Interviewer: What is the target, and where does the binder sit on it?

Designer: It is cytochrome c oxidase assembly factor 6 from Perkinsus olseni, possibly just one domain. A minibinder of 94 residues rests against a mostly helical patch. Every structure and every effect on binding here is a computational prediction, not an experimental measurement.

Interviewer: The target sequence is: MDPRSTSPPEATVKGVARREKCWKARDDFFQCLTDNNEDEGKCRESKEAFHSDCLPTWVKHFTLQRQVR

The binder starts as: SARAVRGAKKFLILLFKILIGMVATDPEAKEAHEEAIRRVAEAKTMGEVIRALASLIRKLKRARDNSTDPKMRQTISDHLEVLEYIGEQLIAAQ

The two are predicted to dock like this:
Amino acid sequence: MDPRSTSPPEATVKGVARREKCWKARDDFFQCLTDNNEDEGKCRESKEAFHSDCLPTWVKHFTLQRQVR
Amino acid sequence: SARAVRGAKKFLILLFKILIGMVATDPEAKEAHEEAIRRVAEAKTMGEVIRALASLIRKLKRARDNSTDPKMRQTISDHLEVLEYIGEQLIAAQ
């Protein structure tokens, strides 16, 4: 039986936890920007957490998504 | 709606151009993104946009299989995670 035809639970759980941490860090950073007139200098800690907790590809995606909104 | 299609096209083309920079040294992955940009630019319906994205995903899986560079394989895998998520969101919004 091909394993790819069934859900691999352990990989799915690890990916969900990683995305939840990344998405929370995104929300915190973007909220800080909104609260501080987009001044990244006032949001240094949350910006560092965003980049640390998210894959670079997610960072680029979310940053673009916010900009073209 | 036509507005939704235009919005998705603009976003995806900009994103793909950004993502090319991360895979620029893998000709197969780079070409896959370039082709996807052309197909999305030509798309007139959300179905065509989704199919262009699906084709990119398939080509990136092939590029990953062909890559001998572990860092590039990981970068392509990271792209696939984001692109598959986007595909799911576009299908759900249809």

Which parts meet?

Designer: Binder helix 1 lies along the target's Lys60, His61, Leu64 and Gln65. Binder helix 4 meets the target's Arg18, Trp23, Leu55, Thr57, Trp58 and His61.

Interviewer: Swaps are always in the binder, and their partners in the target. Take Phe11Ala, Leu15Tyr and Val82Leu. Phe11 and Leu15 both touch His61 and Leu64, while Val82 sits against Thr57, Trp58 and His61. Might this mutant bind more poorly?

Designer: Yes, far poorer binding is expected, and no reliable pose emerges. Losing a ring while enlarging two side chains may spoil the fit.

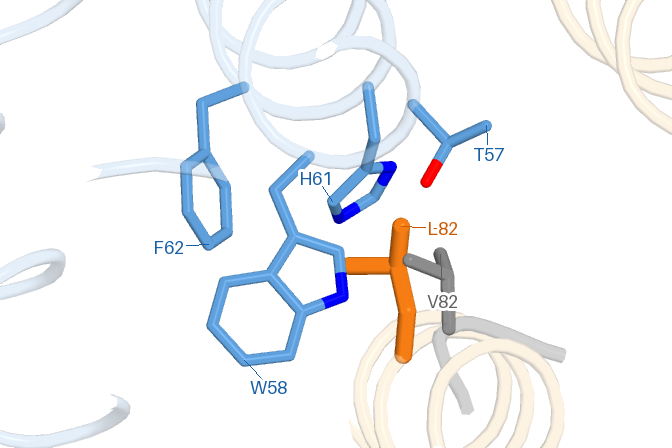
Val82Leu beside target Thr57, Trp58, His61 and Phe62, with the old side chain gray, the new one orange and the target's residues blue. In every panel, a dashed line is a polar contact in that particular model; the text goes by what most predictions agree on, which may be fewer bonds.

Interviewer: Next come Gly7Arg and His79Ile. Gly7 has no regular partner, and His79 touches Thr57. Does the binder hold on any differently?

Designer: Yes, it is predicted to hold on better, and this becomes the current lead. Ile79 only grazes Thr57, but binder Met22 and Asp78 now reach that threonine, Asp78 with a backbone hydrogen bond. Arg7 lands near the like-charged Arg69, and helix 1 gives up some contact with His61 and Leu64. Better seating around Thr57 may outweigh those costs.

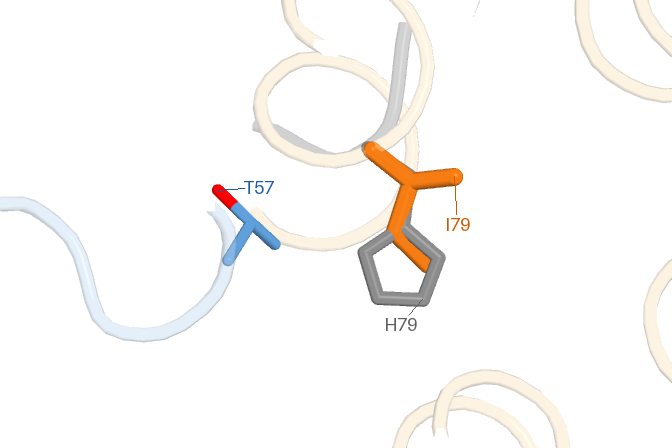
His79Ile beside target Thr57.

Interviewer: Now Phe11Tyr, Leu14Met and Asp78Gln. Phe11 covers His61, Leu64 and Gln65, Leu14 touches Leu64, and Asp78 meets Leu55 and Thr57. Better, worse or tie?

Designer: Worse, by prediction. Yet Tyr11 hydrogen-bonds to His61, both Tyr11 and Met14 reach Val68, and Gln78 keeps the old partners. The contacts don't explain the loss.

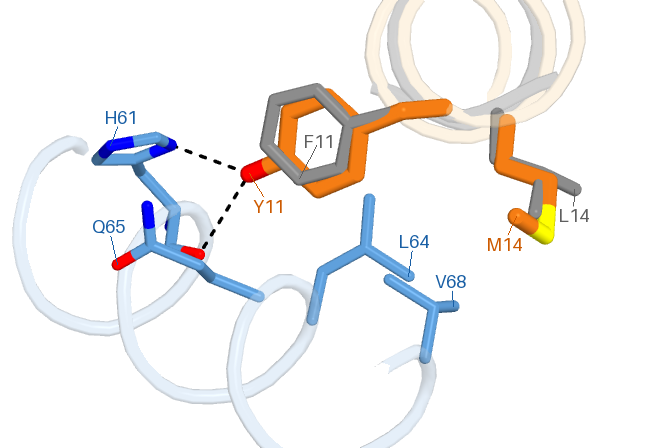
Phe11Tyr and Leu14Met near target His61, Leu64, Gln65 and Val68.

Interviewer: Consider Ile79Tyr with Tyr85Ala. Ile79 grazes Thr57, and Tyr85 lies against Trp23 and Trp58. Which binds more tightly, mutant or current lead?

Designer: The current lead, by a wide predicted margin. The mutant's placement is uncertain. Alanine cannot cover two tryptophans as a ring can, though bulk at 79 could also hurt.

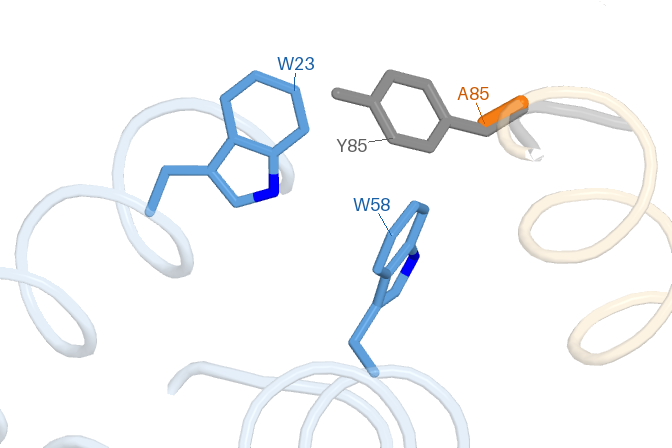
Tyr85Ala laid onto the earlier pose, near target Trp23 and Trp58.

Interviewer: Ile79Val and Ile86Val trim the residues beside Thr57 and His61, respectively. An improvement?

Designer: No, a large predicted step backward. Val79 still brushes Thr57, while Val86 hardly reaches His61. Each loses just one carbon, so close packing here probably matters.

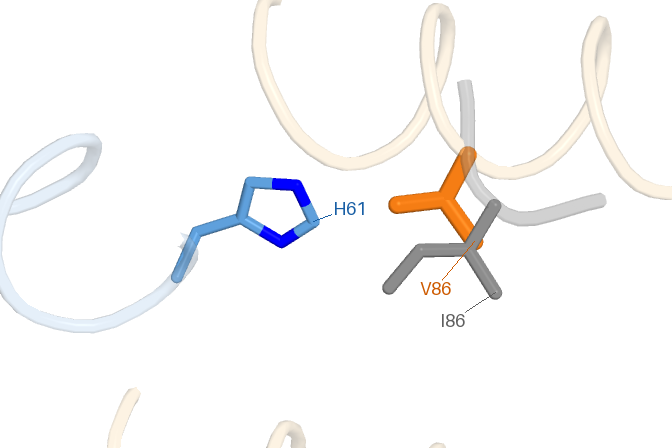
Ile86Val beside target His61.

Interviewer: Then Phe11Leu, at the His61 patch, with Glu81Ala. Glu81 forms a salt bridge with Arg18, and both touches and hydrogen-bonds to Trp58. Should we expect poorer binding?

Designer: Yes, much poorer in the prediction, with no dependable pose. Shrinking both residues may remove too much support from the two helices at once.

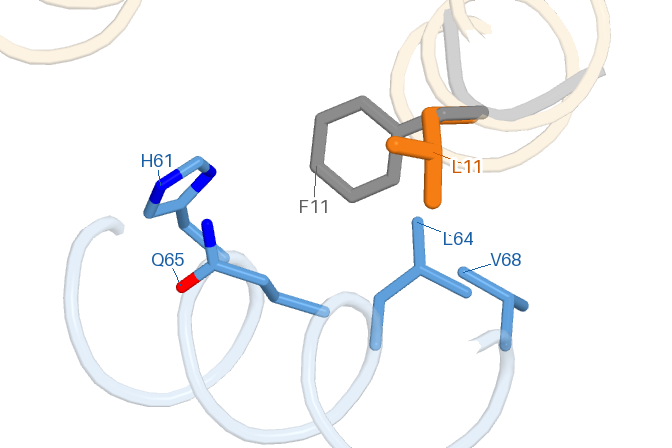
Phe11Leu laid onto the earlier pose, near target His61, Leu64, Gln65 and Val68.

Interviewer: Glu81Asp shortens that partner of Arg18 and Trp58, while Ile86Leu reshapes the residue against His61. Any change in hold?

Designer: Yes, it is predicted to lose hold badly, and its position is unresolved. Charge and hydrophobicity are preserved, which suggests that reach or branching matters.

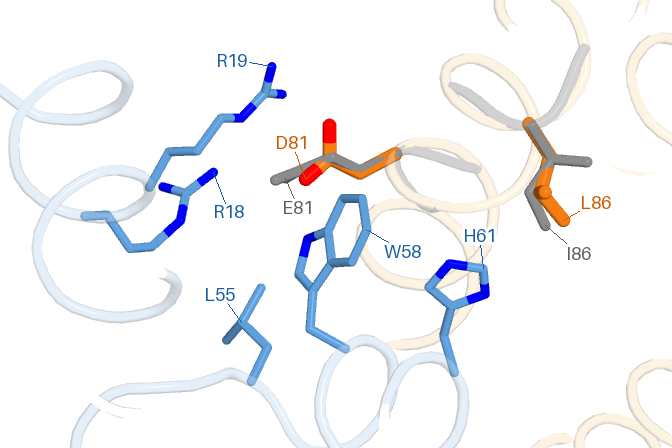
Glu81Asp and Ile86Leu laid onto the earlier pose, near target Arg18, Arg19, Leu55, Trp58 and His61.

Interviewer: Glu81Lys reverses the charge facing Arg18, and Tyr85Gly removes the ring against the tryptophans. How would you tag that?

Designer: Far worse in the prediction, without a credible pose. Lysine may repel the arginine, while glycine leaves the tryptophans uncovered and tends to loosen helices.

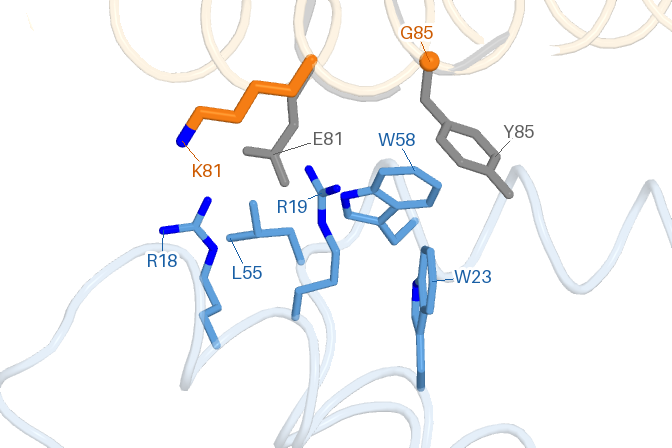
Glu81Lys and Tyr85Gly laid onto the earlier pose, near target Arg18, Arg19, Trp23, Leu55 and Trp58.

Interviewer: Leu19Phe, Ile20Ala and Glu31Arg change residues with no lasting target contact, the last in helix 2. Which binds more tightly, this or the current lead?

Designer: The mutant, as modelled, so it becomes the current lead with all three swaps. Phe19 reaches Thr57, and binder Leu15 regains His61. Ala20 and Arg31 make no persistent contact. The larger ring plausibly fills space beside Thr57, though its effect isn't isolated.

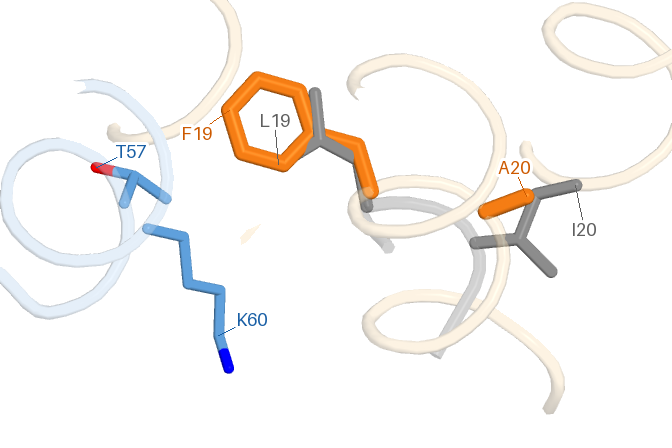
Leu19Phe and Ile20Ala, with target Thr57 and Lys60.

Interviewer: Next are Phe11Asn, Ile18Tyr and Glu81Met. Phe11 covers the His61 patch, Ile18 touches Lys60, and Glu81 now pairs with both Arg18 and Arg19 as well as meeting Trp58. Is this an improvement?

Designer: No, it is predicted to be on par, so the current lead stays. Asn11 touches Leu64 and Val68, Tyr18 keeps Lys60, and Met81 rests on Trp58 without salt bridges. Binder Arg7, Lys10 and Leu15 gain contacts while Met22 and Asp78 lose some. The gains may offset the losses, and the salt bridges appear dispensable here.

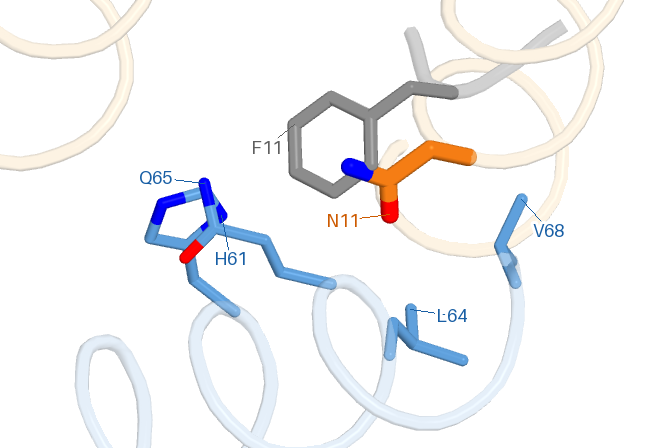
Phe11Asn near target His61, Leu64, Gln65 and Val68.

Interviewer: Leu14Ala, Ile18Val and Phe19Leu shrink the residues against Leu64, Lys60 and Thr57. Might binding be poorer?

Designer: Yes, far poorer binding is expected. Ala14 and Val18 keep their partners, but Leu19 scarcely reaches Thr57. Helix 1 probably offers too little nonpolar surface.

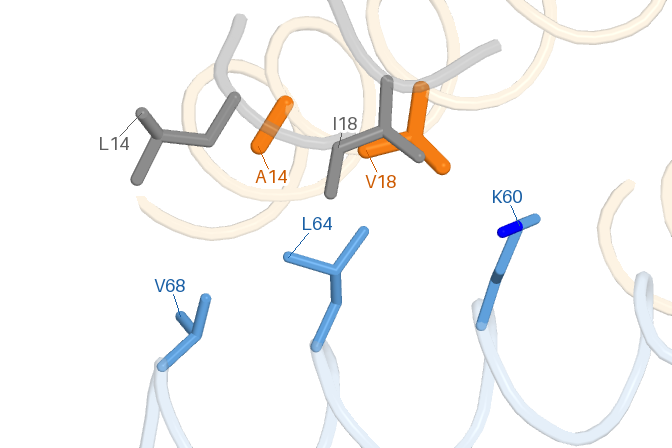
Ile18Val and Leu14Ala near target Lys60, Leu64 and Val68.

Interviewer: With Phe11His, Leu15His and Phe19Asn, the side chains around His61, Leu64 and Thr57 turn polar. Does the hold change?

Designer: Yes, the model has it weakening sharply. His11 loses His61, and Asn19 loses Thr57. His15 gains a hydrogen bond to His61, but that likely cannot repay the cost of stripping water from polar groups.

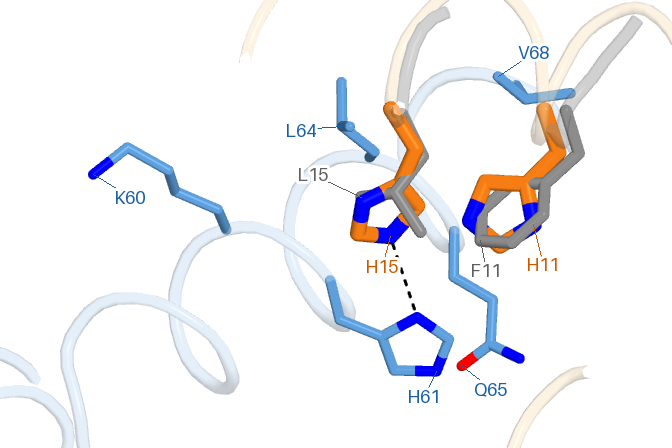
Phe11His and Leu15His near target Lys60, His61, Leu64, Gln65 and Val68.

Interviewer: Now Phe11Leu, Ile18Leu and Glu81Asp, at the His61 patch, Lys60, and the arginines and Trp58, respectively. Better, worse or tie?

Designer: A predicted tie, so nothing is carried forward. Leu11 loses His61, Leu18 adds Leu64, and Asp81 only skims Arg19 and Trp58. Binder Arg7, Lys10 and Leu15 again gain contacts, perhaps compensating. Phe11Leu and Glu81Asp each appeared in a heavy loss earlier, so their effect seems to depend on the other residues present.

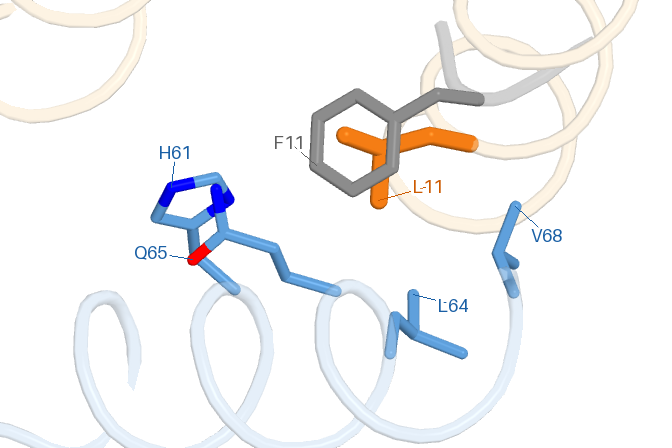
Phe11Leu near target His61, Leu64, Gln65 and Val68.

Interviewer: Ile79Ala and Tyr85Asn change the residues by Thr57 and the tryptophans. Is the mutant or the current lead tighter?

Designer: The current lead is predicted to be much tighter, and the mutant has no trustworthy pose. Every mutant lacking Tyr85 fares this way, which points to its ring, though each carries another swap.

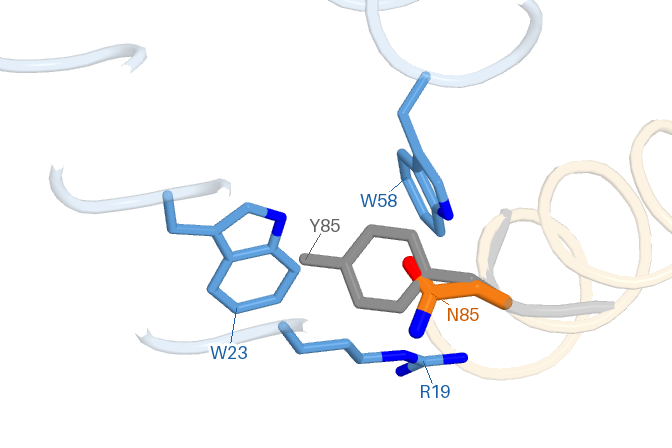
Tyr85Asn laid onto the earlier pose, near target Arg19, Trp23 and Trp58.

Interviewer: What about Asp78Ser and Ile86Ser? Asp78 meets Leu55 and Thr57, and Ile86 meets His61. Any improvement?

Designer: No, a step backward in the model. Ser78 keeps the backbone hydrogen bond to Thr57 but loses Leu55, and Ser86 makes only faint contact with His61. Lost packing is a likely cause, but it doesn't explain why the milder valine pair lost more.

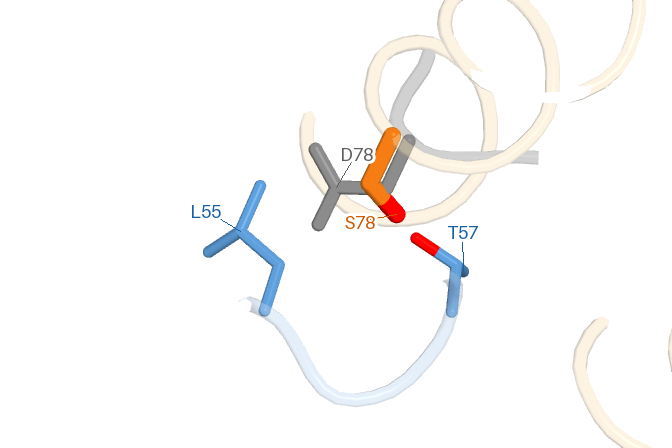
Asp78Ser near target Leu55 and Thr57.

Interviewer: Take Leu14Arg, against Leu64, with Val82Ala, against Thr57, Trp58 and His61. Would you expect poorer binding?

Designer: Yes, far poorer binding is predicted, and the binder cannot be placed with confidence. A charge beside leucine and a gap in the middle of the site could each be costly.

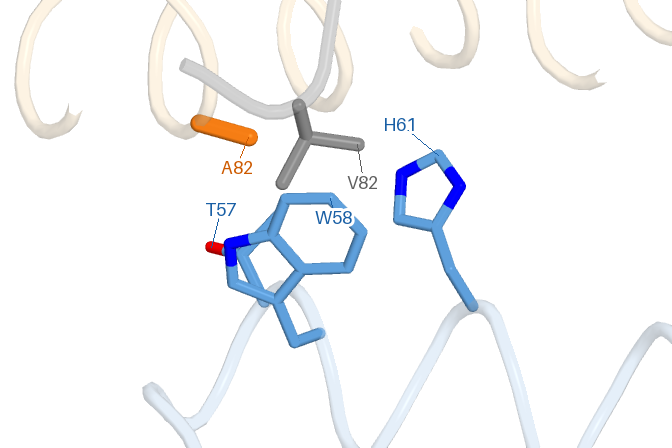
Val82Ala near target Thr57, Trp58 and His61.

Interviewer: Leu14Phe enlarges the partner of Leu64, and Ile79Ala shrinks the residue grazing Thr57. Does it hold on differently?

Designer: Yes, a severe loss of hold is predicted, with no settled pose. The ring may crowd Leu64, or Ile79 may support the binder's shape more than its slight contact suggests.

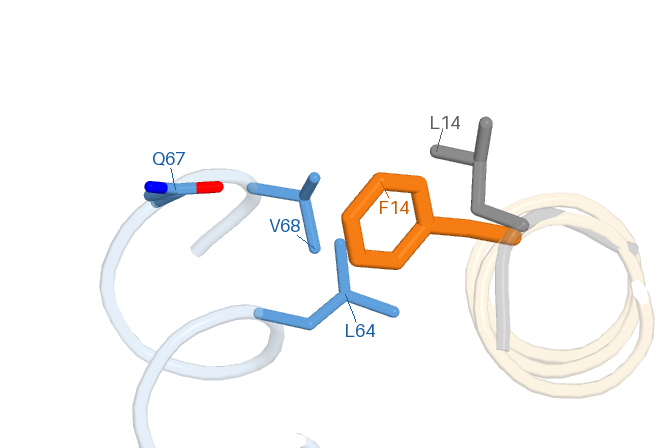
Leu14Phe laid onto the earlier pose, near target Leu64, Gln67 and Val68.

Interviewer: Which design is best overall?

Designer: The one carrying Gly7Arg, Leu19Phe, Ile20Ala, Glu31Arg and His79Ile. It has a confidently modelled interface and is predicted to bind far better than the start.

Its sequence is: SARAVRRAKKFLILLFKIFAGMVATDPEAKRAHEEAIRRVAEAKTMGEVIRALASLIRKLKRARDNSTDPKMRQTISDILEVLEYIGEQLIAAQ

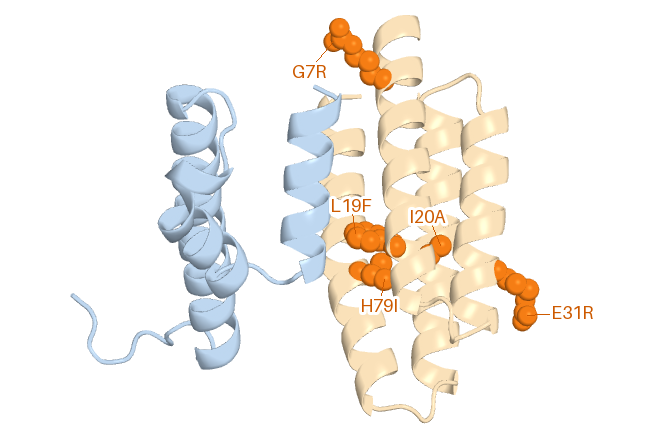
The final complex, with the target pale blue, the binder pale orange and the side chains that differ from the start as orange spheres.

Interviewer: So what does this target want from a binder?

Designer: The predictions favor close, mostly nonpolar packing, although the swaps came in groups and individual roles are inferred. On binder helix 4, that means an aromatic Tyr85 against the target's Trp23 and Trp58, a compact Val82 at the center, Ile86 against His61, and Ile79 beside Asp78, whose backbone bonds to Thr57. On helix 1, they favor leucines at 14 and 15 over Leu64, with Phe19 and Met22 covering Thr57.

Phe11, Ile18 and Glu81 suit the site but can be replaced in some combinations, even without the salt bridges. The predictions argue against shrinking the packed residues, turning the face of helix 1 broadly polar, or trusting an extra hydrogen bond to make up for a poorer fit.